# Shaping an antibody interface against a helix-turn-helix protein

The target is a helix-turn-helix protein from *Mucilaginibacter*, possibly a single domain of it. Its site is a largely helical surface with adjoining loops, where hydrophobic side chains lie among charged ones.

Target sequence: MSEETRKQQLILLGKHLEALRKRQDLSFRKMAQRCEIDASDIRRYENGEINMSFFTLLELAKGLDIPLKELMTF

Starting antibody Fv: VH: EVQLVQSGAEVKKPGASVKVSCKASGYTFTDYAMHWVRQAPGQGLEWIGGIVPLGGITKYRQKFQGRVTMTADTSTSTVYMELSSLRSEDTAVYYCARPPMESFYPGGYAAFGVWGQGTLVTVSS VL: DVQVTQSPSSLSASVGDRVTITCRSSQSLKFGRNINLLSWYLHKPGKAPQLLIYEASKRASGVPDRFSGSGSGTDFTLTISSLQPEDFATYYCMQERSAPITFGQGTKVEIK

Predicted complex (target, then binder):
Amino acid sequence: MSEETRKQQLILLGKHLEALRKRQDLSFRKMAQRCEIDASDIRRYENGEINMSFFTLLELAKGLDIPLKELMTF
Amino acid sequence: EVQLVQSGAEVKKPGASVKVSCKASGYTFTDYAMHWVRQAPGQGLEWIGGIVPLGGITKYRQKFQGRVTMTADTSTSTVYMELSSLRSEDTAVYYCARPPMESFYPGGYAAFGVWGQGTLVTVSS
Amino acid sequence: DVQVTQSPSSLSASVGDRVTITCRSSQSLKFGRNINLLSWYLHKPGKAPQLLIYEASKRASGVPDRFSGSGSGTDFTLTISSLQPEDFATYYCMQERSAPITFGQGTKVEIK
């Protein structure tokens, strides 16, 4: 997988994450209160800046109060 | 003003294909999924599928899997739905529809706030 | 697949009547803690459907306040507090919680 393709996937996941968070009217701070991820890191994940680990994905799903599979459906 | 303008009515024979266009204006095309919904005569509304123009990601209702293809052209802000192997039961009005909020998943999490005018597709021998 | 079932399938009413239509989902439509992904549409022959209510209870822009939605989880209600001549139409609920997106069978509201 090319670096360009990898970056595009991170951007798509980030956009999906942002849309789900905003749909629940959650700020970064309110979402961070639900899980073990700092608010500034949530912003960076939404911007496609970081290739996140599986355990980070589990924490993001916890912060959104959804099953991981729904976060990964993008 | 947000608008979705669809291509004109089509008459097709069984076994043919149809490609319906939906041209979007008045908003950032790549920030919203686009969905297709149809209504056959005397029937209710039926979701066909959706596409996210950012990345071209699609989701189709299972009954259409293998017969439907959705594509997006960001240079013209236009979504296309092509339905192949047409049957008489595919006779319907086909609508494109956009959520009222930004959306990046083609299979849910959004209502349909803006609708195209509809395209009648008639399949007859 | 998540199925949604409307009741009644049709009804007859007069201008000024209070109309109630129900929608029952085969699975919960909750998203996160507080959102229910159920929407209501008005559809007249020859016209595109019109979004009335989204997220179970939120009125879409430009929709009169005689339309209201309520409910949570699996049971939802659309209420028209005082039916107007332009409200004679077919009404659909739709779940957008999970793919495939599914509509109710419709409720036709006819003039008595």

All structures and outcomes here are computed, and none has been measured in a laboratory. Antibody residues carry the prefix H: (heavy chain) or L: (light chain), while target residues have none. Numbering is sequential along each chain. The antibody meets the target through its complementarity-determining regions (CDRs). Each candidate is built from the running best, initially the starting Fv, and compared with it.

## 1. L:Phe31→Tyr

The calculation strongly disfavors L:Phe31→Tyr in CDR-L1. The phenylalanine rests against Leu20 and Ile66, whereas the mutant cannot be placed reliably on the target. A hydroxyl may be costly to bury in this hydrophobic patch.

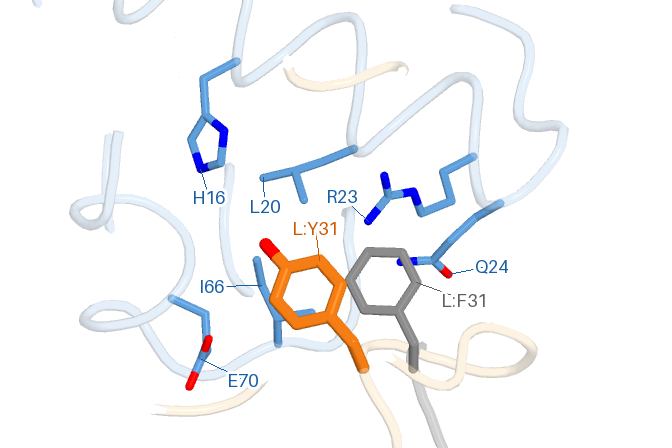
L:Phe31→Tyr near Leu20 and Ile66, with the old side chain gray, the new one orange and target residues blue. Here and below, any dashes link polar atoms that lie close in one sampled model; the text goes by what most predictions agree on, which may be fewer bonds.

## 2. H:Ile57→Leu + H:Met101→His

With H:Ile57→Leu + H:Met101→His, computed binding goes up, and the candidate becomes the running best. In CDR-H2, leucine keeps isoleucine's contact with Phe74 but loses Leu12. In CDR-H3, histidine lies against Arg23, as methionine does. These contacts do not explain the gain, and neither mutation can be credited alone.

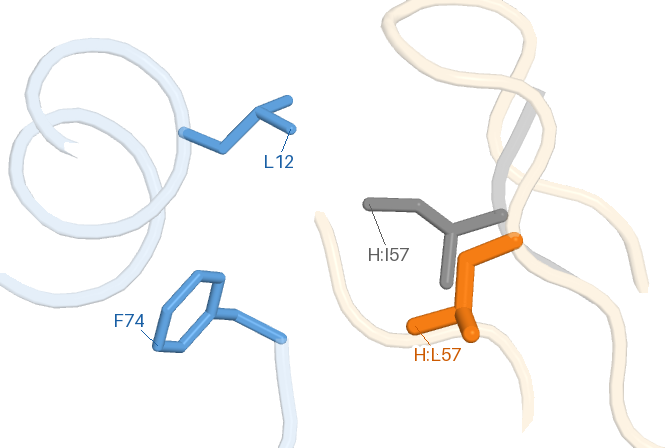
H:Ile57→Leu beside Leu12 and Phe74.

## 3. L:Arg97→Glu

The CDR-L3 mutant L:Arg97→Glu is predicted to bind far more weakly. Arginine forms a salt bridge with Glu70. The mutant has no dependable pose, but reversing the charge probably turns attraction into repulsion.

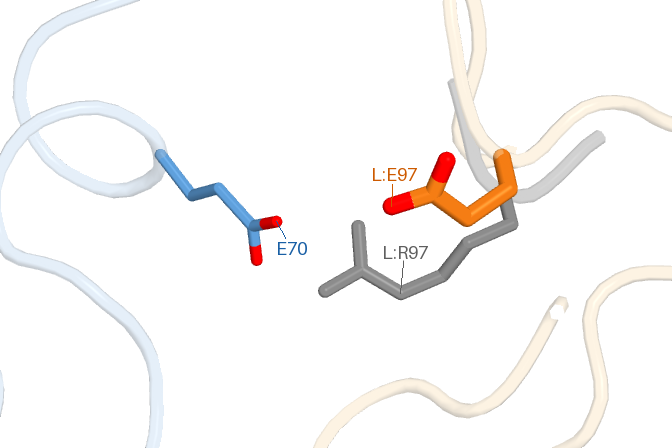
L:Arg97→Glu with target Glu70.

## 4. H:His101→Glu + H:Phe104→Tyr

Computed binding falls sharply with H:His101→Glu + H:Phe104→Tyr, both in CDR-H3. In the running best, histidine touches Arg23 and phenylalanine covers Lys15, His16 and Ala19. The mutant's placement is too uncertain to show which change does the harm.

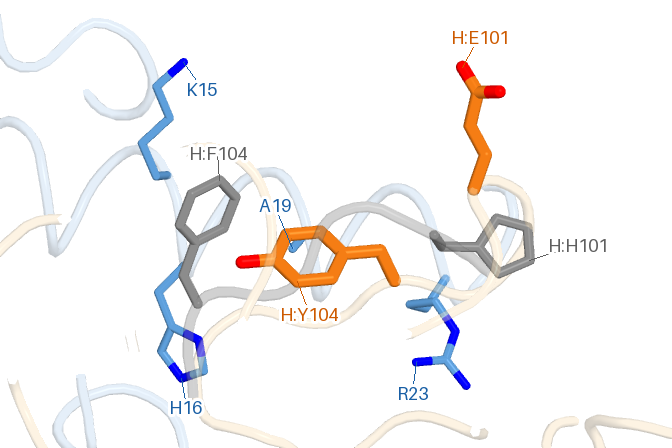
H:His101→Glu + H:Phe104→Tyr, overlaid on the earlier pose, with Lys15, His16, Ala19 and Arg23.

## 5. H:Leu54→Phe

H:Leu54→Phe in CDR-H2 leaves computed binding essentially unchanged and is not kept. The ring retains leucine's contacts with Leu12 and Lys15 and also reaches Ile11. Elsewhere, H:Phe104 gains Leu12 while L:Phe31 loses a contact with Gln24. Touching more of the target does not necessarily improve a design.

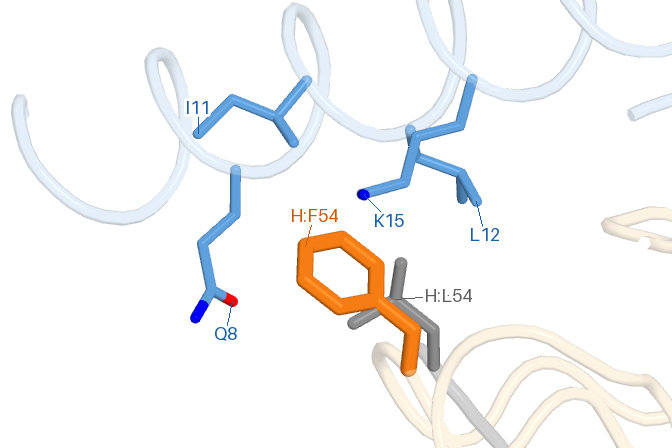
H:Leu54→Phe among Gln8, Ile11, Leu12 and Lys15.

## 6. H:Phe104→Leu

H:Phe104→Leu is heavily disfavored by the calculation. The aromatic ring spans Lys15, His16 and Ala19, and without it no trustworthy pose emerges. Leucine is also hydrophobic, so this stretch of helix may need a broad, flat partner.

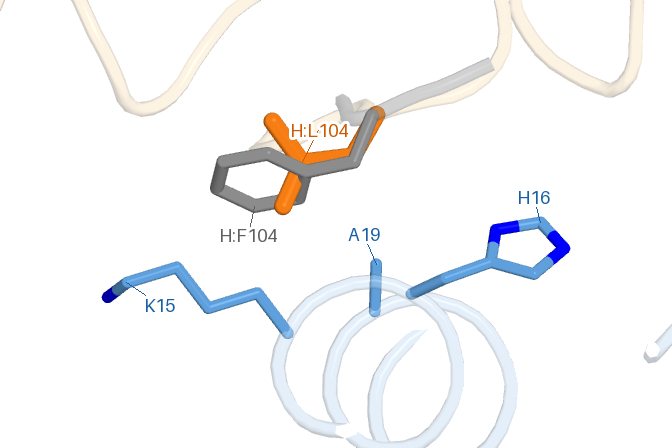
H:Phe104→Leu beside Lys15, His16 and Ala19.

## 7. L:Phe31→Val

L:Phe31→Val sends computed binding steeply down. Phenylalanine contacts Leu20, Gln24 and Ile66 in the running best, while the mutant's position is unresolved. The short, branched valine probably cannot span that patch.

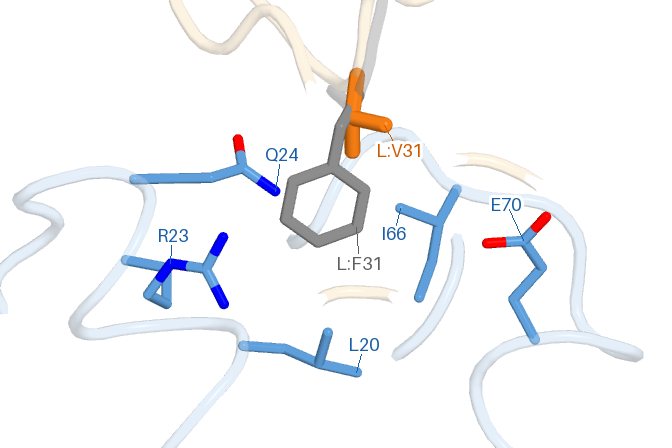
L:Phe31→Val with Leu20, Gln24 and Ile66.

## 8. H:Phe104→Tyr + H:Tyr109→Leu

The calculation favors H:Phe104→Tyr + H:Tyr109→Leu, and both CDR-H3 mutations carry forward. H:Tyr104 preserves the ring contacts with Lys15, His16 and Ala19. H:Leu109 keeps a backbone hydrogen bond to Arg23 but gives up tyrosine's packing against His16, Leu20 and Glu70, along with its hydrogen bond to Glu70. Meanwhile, H:His101 gains a hydrogen bond to Arg23, and L:Phe31 loses Gln24.

The new bond may help, though the two mutations cannot be separated. Since H:Tyr104 is acceptable here, H:Glu101 becomes the likelier cause of the loss in candidate 4.

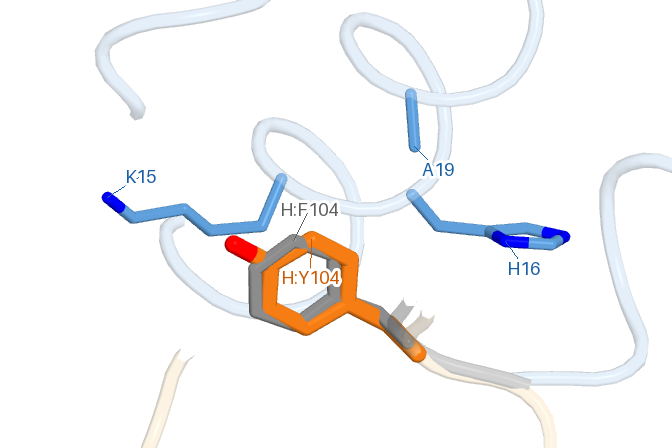
H:Phe104→Tyr alongside Lys15, His16 and Ala19.

## 9. L:Phe31→Leu

With L:Phe31→Leu, the antibody is predicted to bind more weakly. Leucine holds Ile66 but loses Leu20, although H:Tyr105 picks up His16. The phenyl ring seems better shaped to bridge both hydrophobic residues.

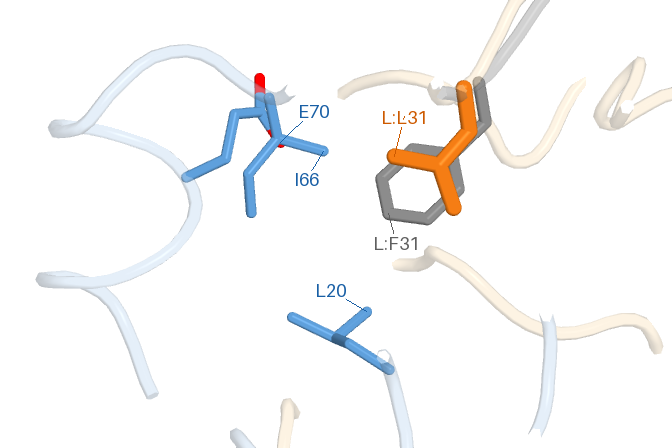
L:Phe31→Leu near Leu20, Ile66 and Glu70.

## 10. L:Phe31→Tyr + L:Arg97→Asp

L:Phe31→Tyr + L:Arg97→Asp is strongly disfavored by the calculation. Tyrosine keeps Leu20 and Ile66 and adds Gln24, and H:Tyr105 gains His16. Aspartate, however, replaces the salt bridge to Glu70 with a nearby like charge. Repulsion is plausible, but the tyrosine is already harmful alone in candidate 1, so both may contribute.

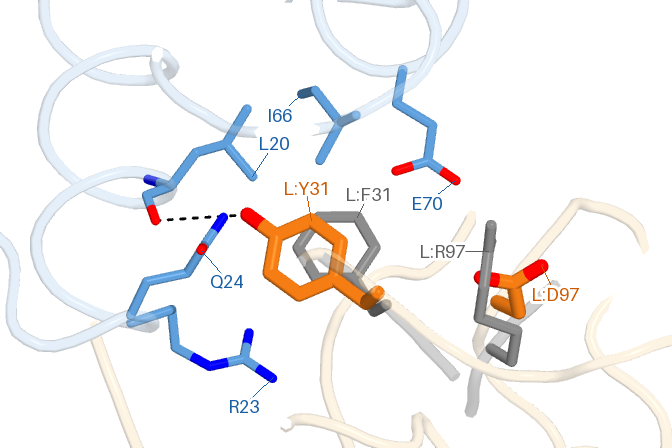
L:Phe31→Tyr + L:Arg97→Asp with Leu20, Gln24, Ile66 and Glu70.

## 11. H:Tyr104→Trp + L:Arg33→Lys

Much weaker binding is predicted for H:Tyr104→Trp + L:Arg33→Lys. The tyrosine lies over Lys15, His16 and Ala19, while the CDR-L1 arginine forms a salt bridge with Asp65 and leans against the like-charged Arg34. The mutant cannot be positioned with confidence. Tryptophan may be too bulky, or lysine may poorly imitate arginine's flat guanidinium group.

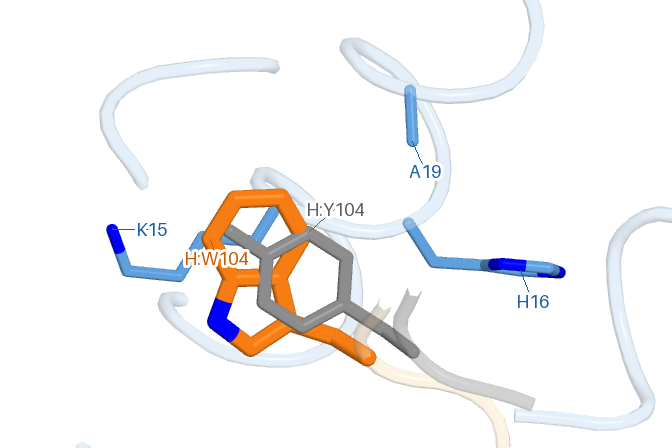
H:Tyr104→Trp next to Lys15, His16 and Ala19.

## 12. H:Leu57→Ile + H:His101→Gly

Computed binding goes down with H:Leu57→Ile + H:His101→Gly. Isoleucine keeps Phe74 and recovers Leu12, and H:Tyr105 gains His16. Glycine makes no lasting contact, forfeiting histidine's packing and hydrogen bond with Arg23. That loss is a reasonable explanation, though this pair does not isolate it.

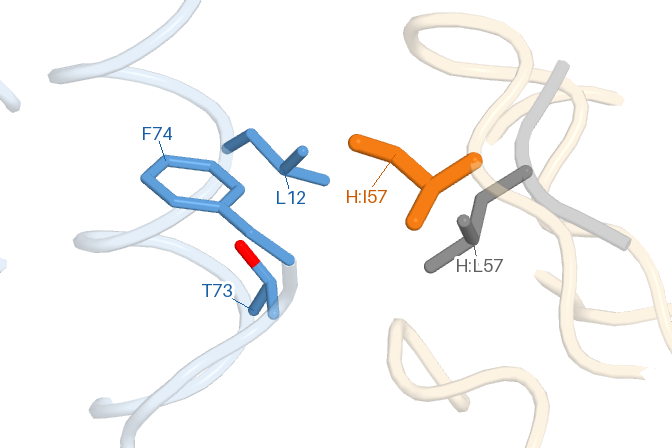
H:Leu57→Ile with Leu12, Thr73 and Phe74.

## 13. H:Glu102→Leu

The CDR-H3 mutant H:Glu102→Leu is predicted to bind more tightly and becomes the running best. Glutamate only grazes Ala19, whereas leucine settles against both Glu18 and Ala19. Even a charged residue such as Glu18 offers methylene groups for packing. The gain probably comes from covering this nonpolar surface, perhaps helped by removing a negative charge near Glu18.

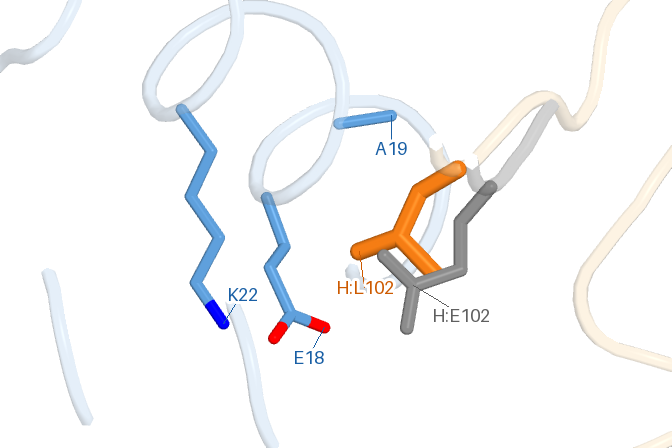
H:Glu102→Leu beside Glu18, Ala19 and Lys22.

## 14. L:Glu55→Tyr

L:Glu55→Tyr in CDR-L2 greatly lowers computed binding. A salt bridge to Arg23 gives way to simple packing. H:His101 also loses its hydrogen bond and packing with Arg23, and a new backbone hydrogen bond from H:Leu102 apparently cannot compensate. This target arginine seems to need an acidic partner.

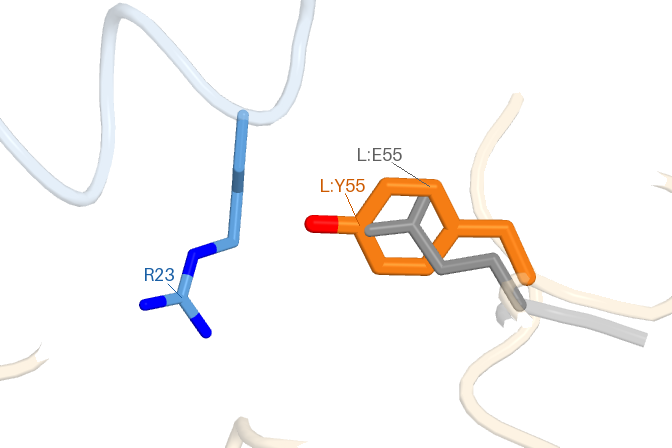
L:Glu55→Tyr with target Arg23.

## 15. H:His101→Gln + H:Tyr105→Ser

The calculation heavily disfavors the CDR-H3 pair H:His101→Gln + H:Tyr105→Ser. Beforehand, histidine packs and hydrogen-bonds with Arg23, and tyrosine rests on Thr73. Afterward, there is no reliable pose to inspect. Both mutations exchange a ring for a polar side chain with less packing surface, and either could be responsible.

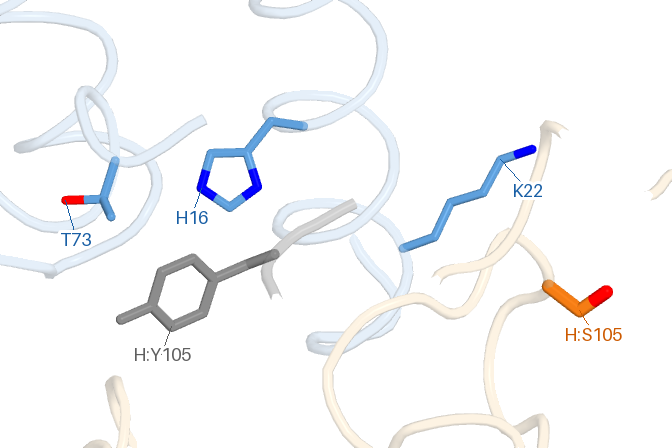
H:Tyr105→Ser, overlaid on the earlier pose, with His16, Lys22 and Thr73.

## 16. H:Leu102→Lys

Weaker binding is predicted for H:Leu102→Lys. Leucine's packing against Glu18 and Ala19 dwindles to a brush with Ala19, and lysine forms no salt bridge with Glu18. One does appear between H:Asp31 and Lys15, but it seems not to repay the lost packing. Leucine thus outperforms both charged residues tried here.

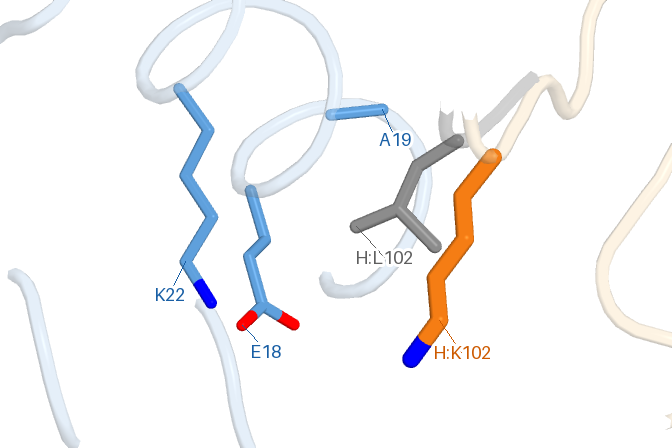
H:Leu102→Lys near Glu18, Ala19 and Lys22.

## 17. L:Phe31→Ser + L:Arg33→Ser

With L:Phe31→Ser + L:Arg33→Ser, computed binding drops sharply. L:Ser31 trades packing against Leu20 and Ile66 for a hydrogen bond to Glu70. L:Ser33 hydrogen-bonds to Asp65, including through the backbone, but loses arginine's salt bridge and its packing with Arg34 and Asp65. The like-charge approach to Arg34 disappears, and L:Glu55 gains packing against Arg23. These gains apparently fall well short of replacing the hydrophobic and ionic contacts.

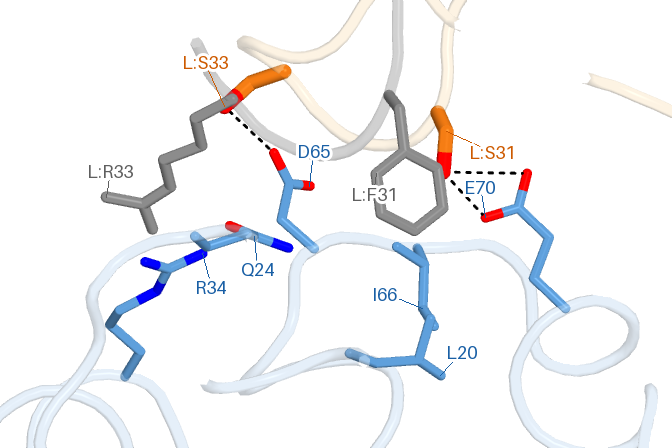
L:Phe31→Ser + L:Arg33→Ser among Leu20, Arg34, Asp65, Ile66 and Glu70.

## 18. H:Leu57→Phe + H:Leu102→Pro

H:Leu57→Phe + H:Leu102→Pro is predicted to bind far more weakly. Phenylalanine contacts Leu12 in place of Phe74. Proline loses Glu18 and scarcely reaches Ala19, while H:His101 loses its hydrogen bond to Arg23. Proline's constrained backbone may distort CDR-H3, but its share of the loss is unknown.

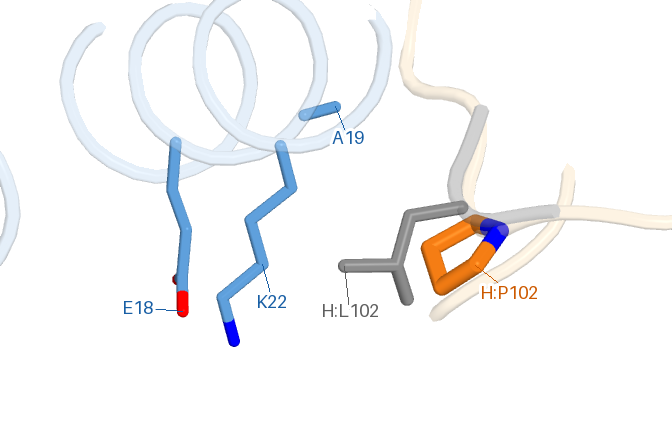
H:Leu102→Pro with Glu18, Ala19 and Lys22.

## The resulting design

Candidate 13 is the overall best, carrying H:Ile57→Leu + H:Met101→His + H:Glu102→Leu + H:Phe104→Tyr + H:Tyr109→Leu with an unchanged light chain. It is predicted to bind far more tightly than the starting Fv, and its interface is modelled with moderate confidence.

Final sequences: VH: EVQLVQSGAEVKKPGASVKVSCKASGYTFTDYAMHWVRQAPGQGLEWIGGIVPLGGLTKYRQKFQGRVTMTADTSTSTVYMELSSLRSEDTAVYYCARPPHLSYYPGGLAAFGVWGQGTLVTVSS VL: DVQVTQSPSSLSASVGDRVTITCRSSQSLKFGRNINLLSWYLHKPGKAPQLLIYEASKRASGVPDRFSGSGSGTDFTLTISSLQPEDFATYYCMQERSAPITFGQGTKVEIK

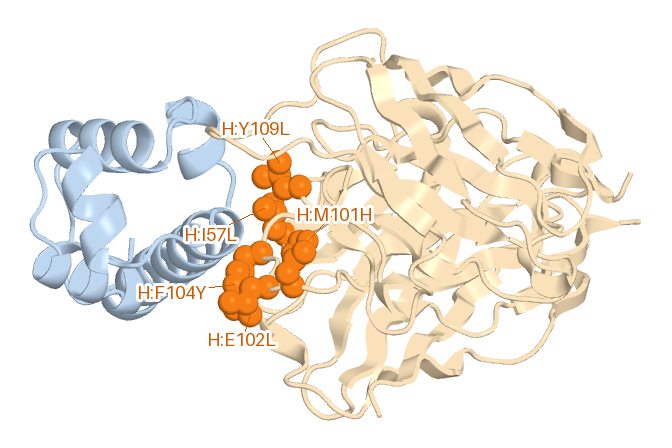
The whole final complex, with the target pale blue, the antibody pale orange and side chains that differ from the start as orange spheres.

## What this target wants

The predictions favor complementary charges on the light chain: L:Glu55 for Arg23 and L:Arg97 for Glu70. They also support L:Arg33 opposite Asp65, although it is changed only in paired mutations. The Leu20 and Ile66 patch prefers the plain aromatic ring of L:Phe31 to tyrosine, leucine or valine.

On the heavy chain, the predictions favor phenylalanine or tyrosine at H:104 over Lys15, His16 and Ala19, and hydrophobic H:Leu102 against Glu18 and Ala19. H:His101 and H:Leu109 at Arg23, H:Leu57 at Phe74 and H:Tyr105 at Thr73 belong to the favored combination, though none is tested alone. H:54 accepts leucine or phenylalanine about equally.

The calculations argue against reversing or removing the salt-bridge charges, shrinking the rings at L:31 and H:104, and placing a charge, or possibly proline, at H:102. Added contacts appear to be worth little when they come at the expense of these interactions.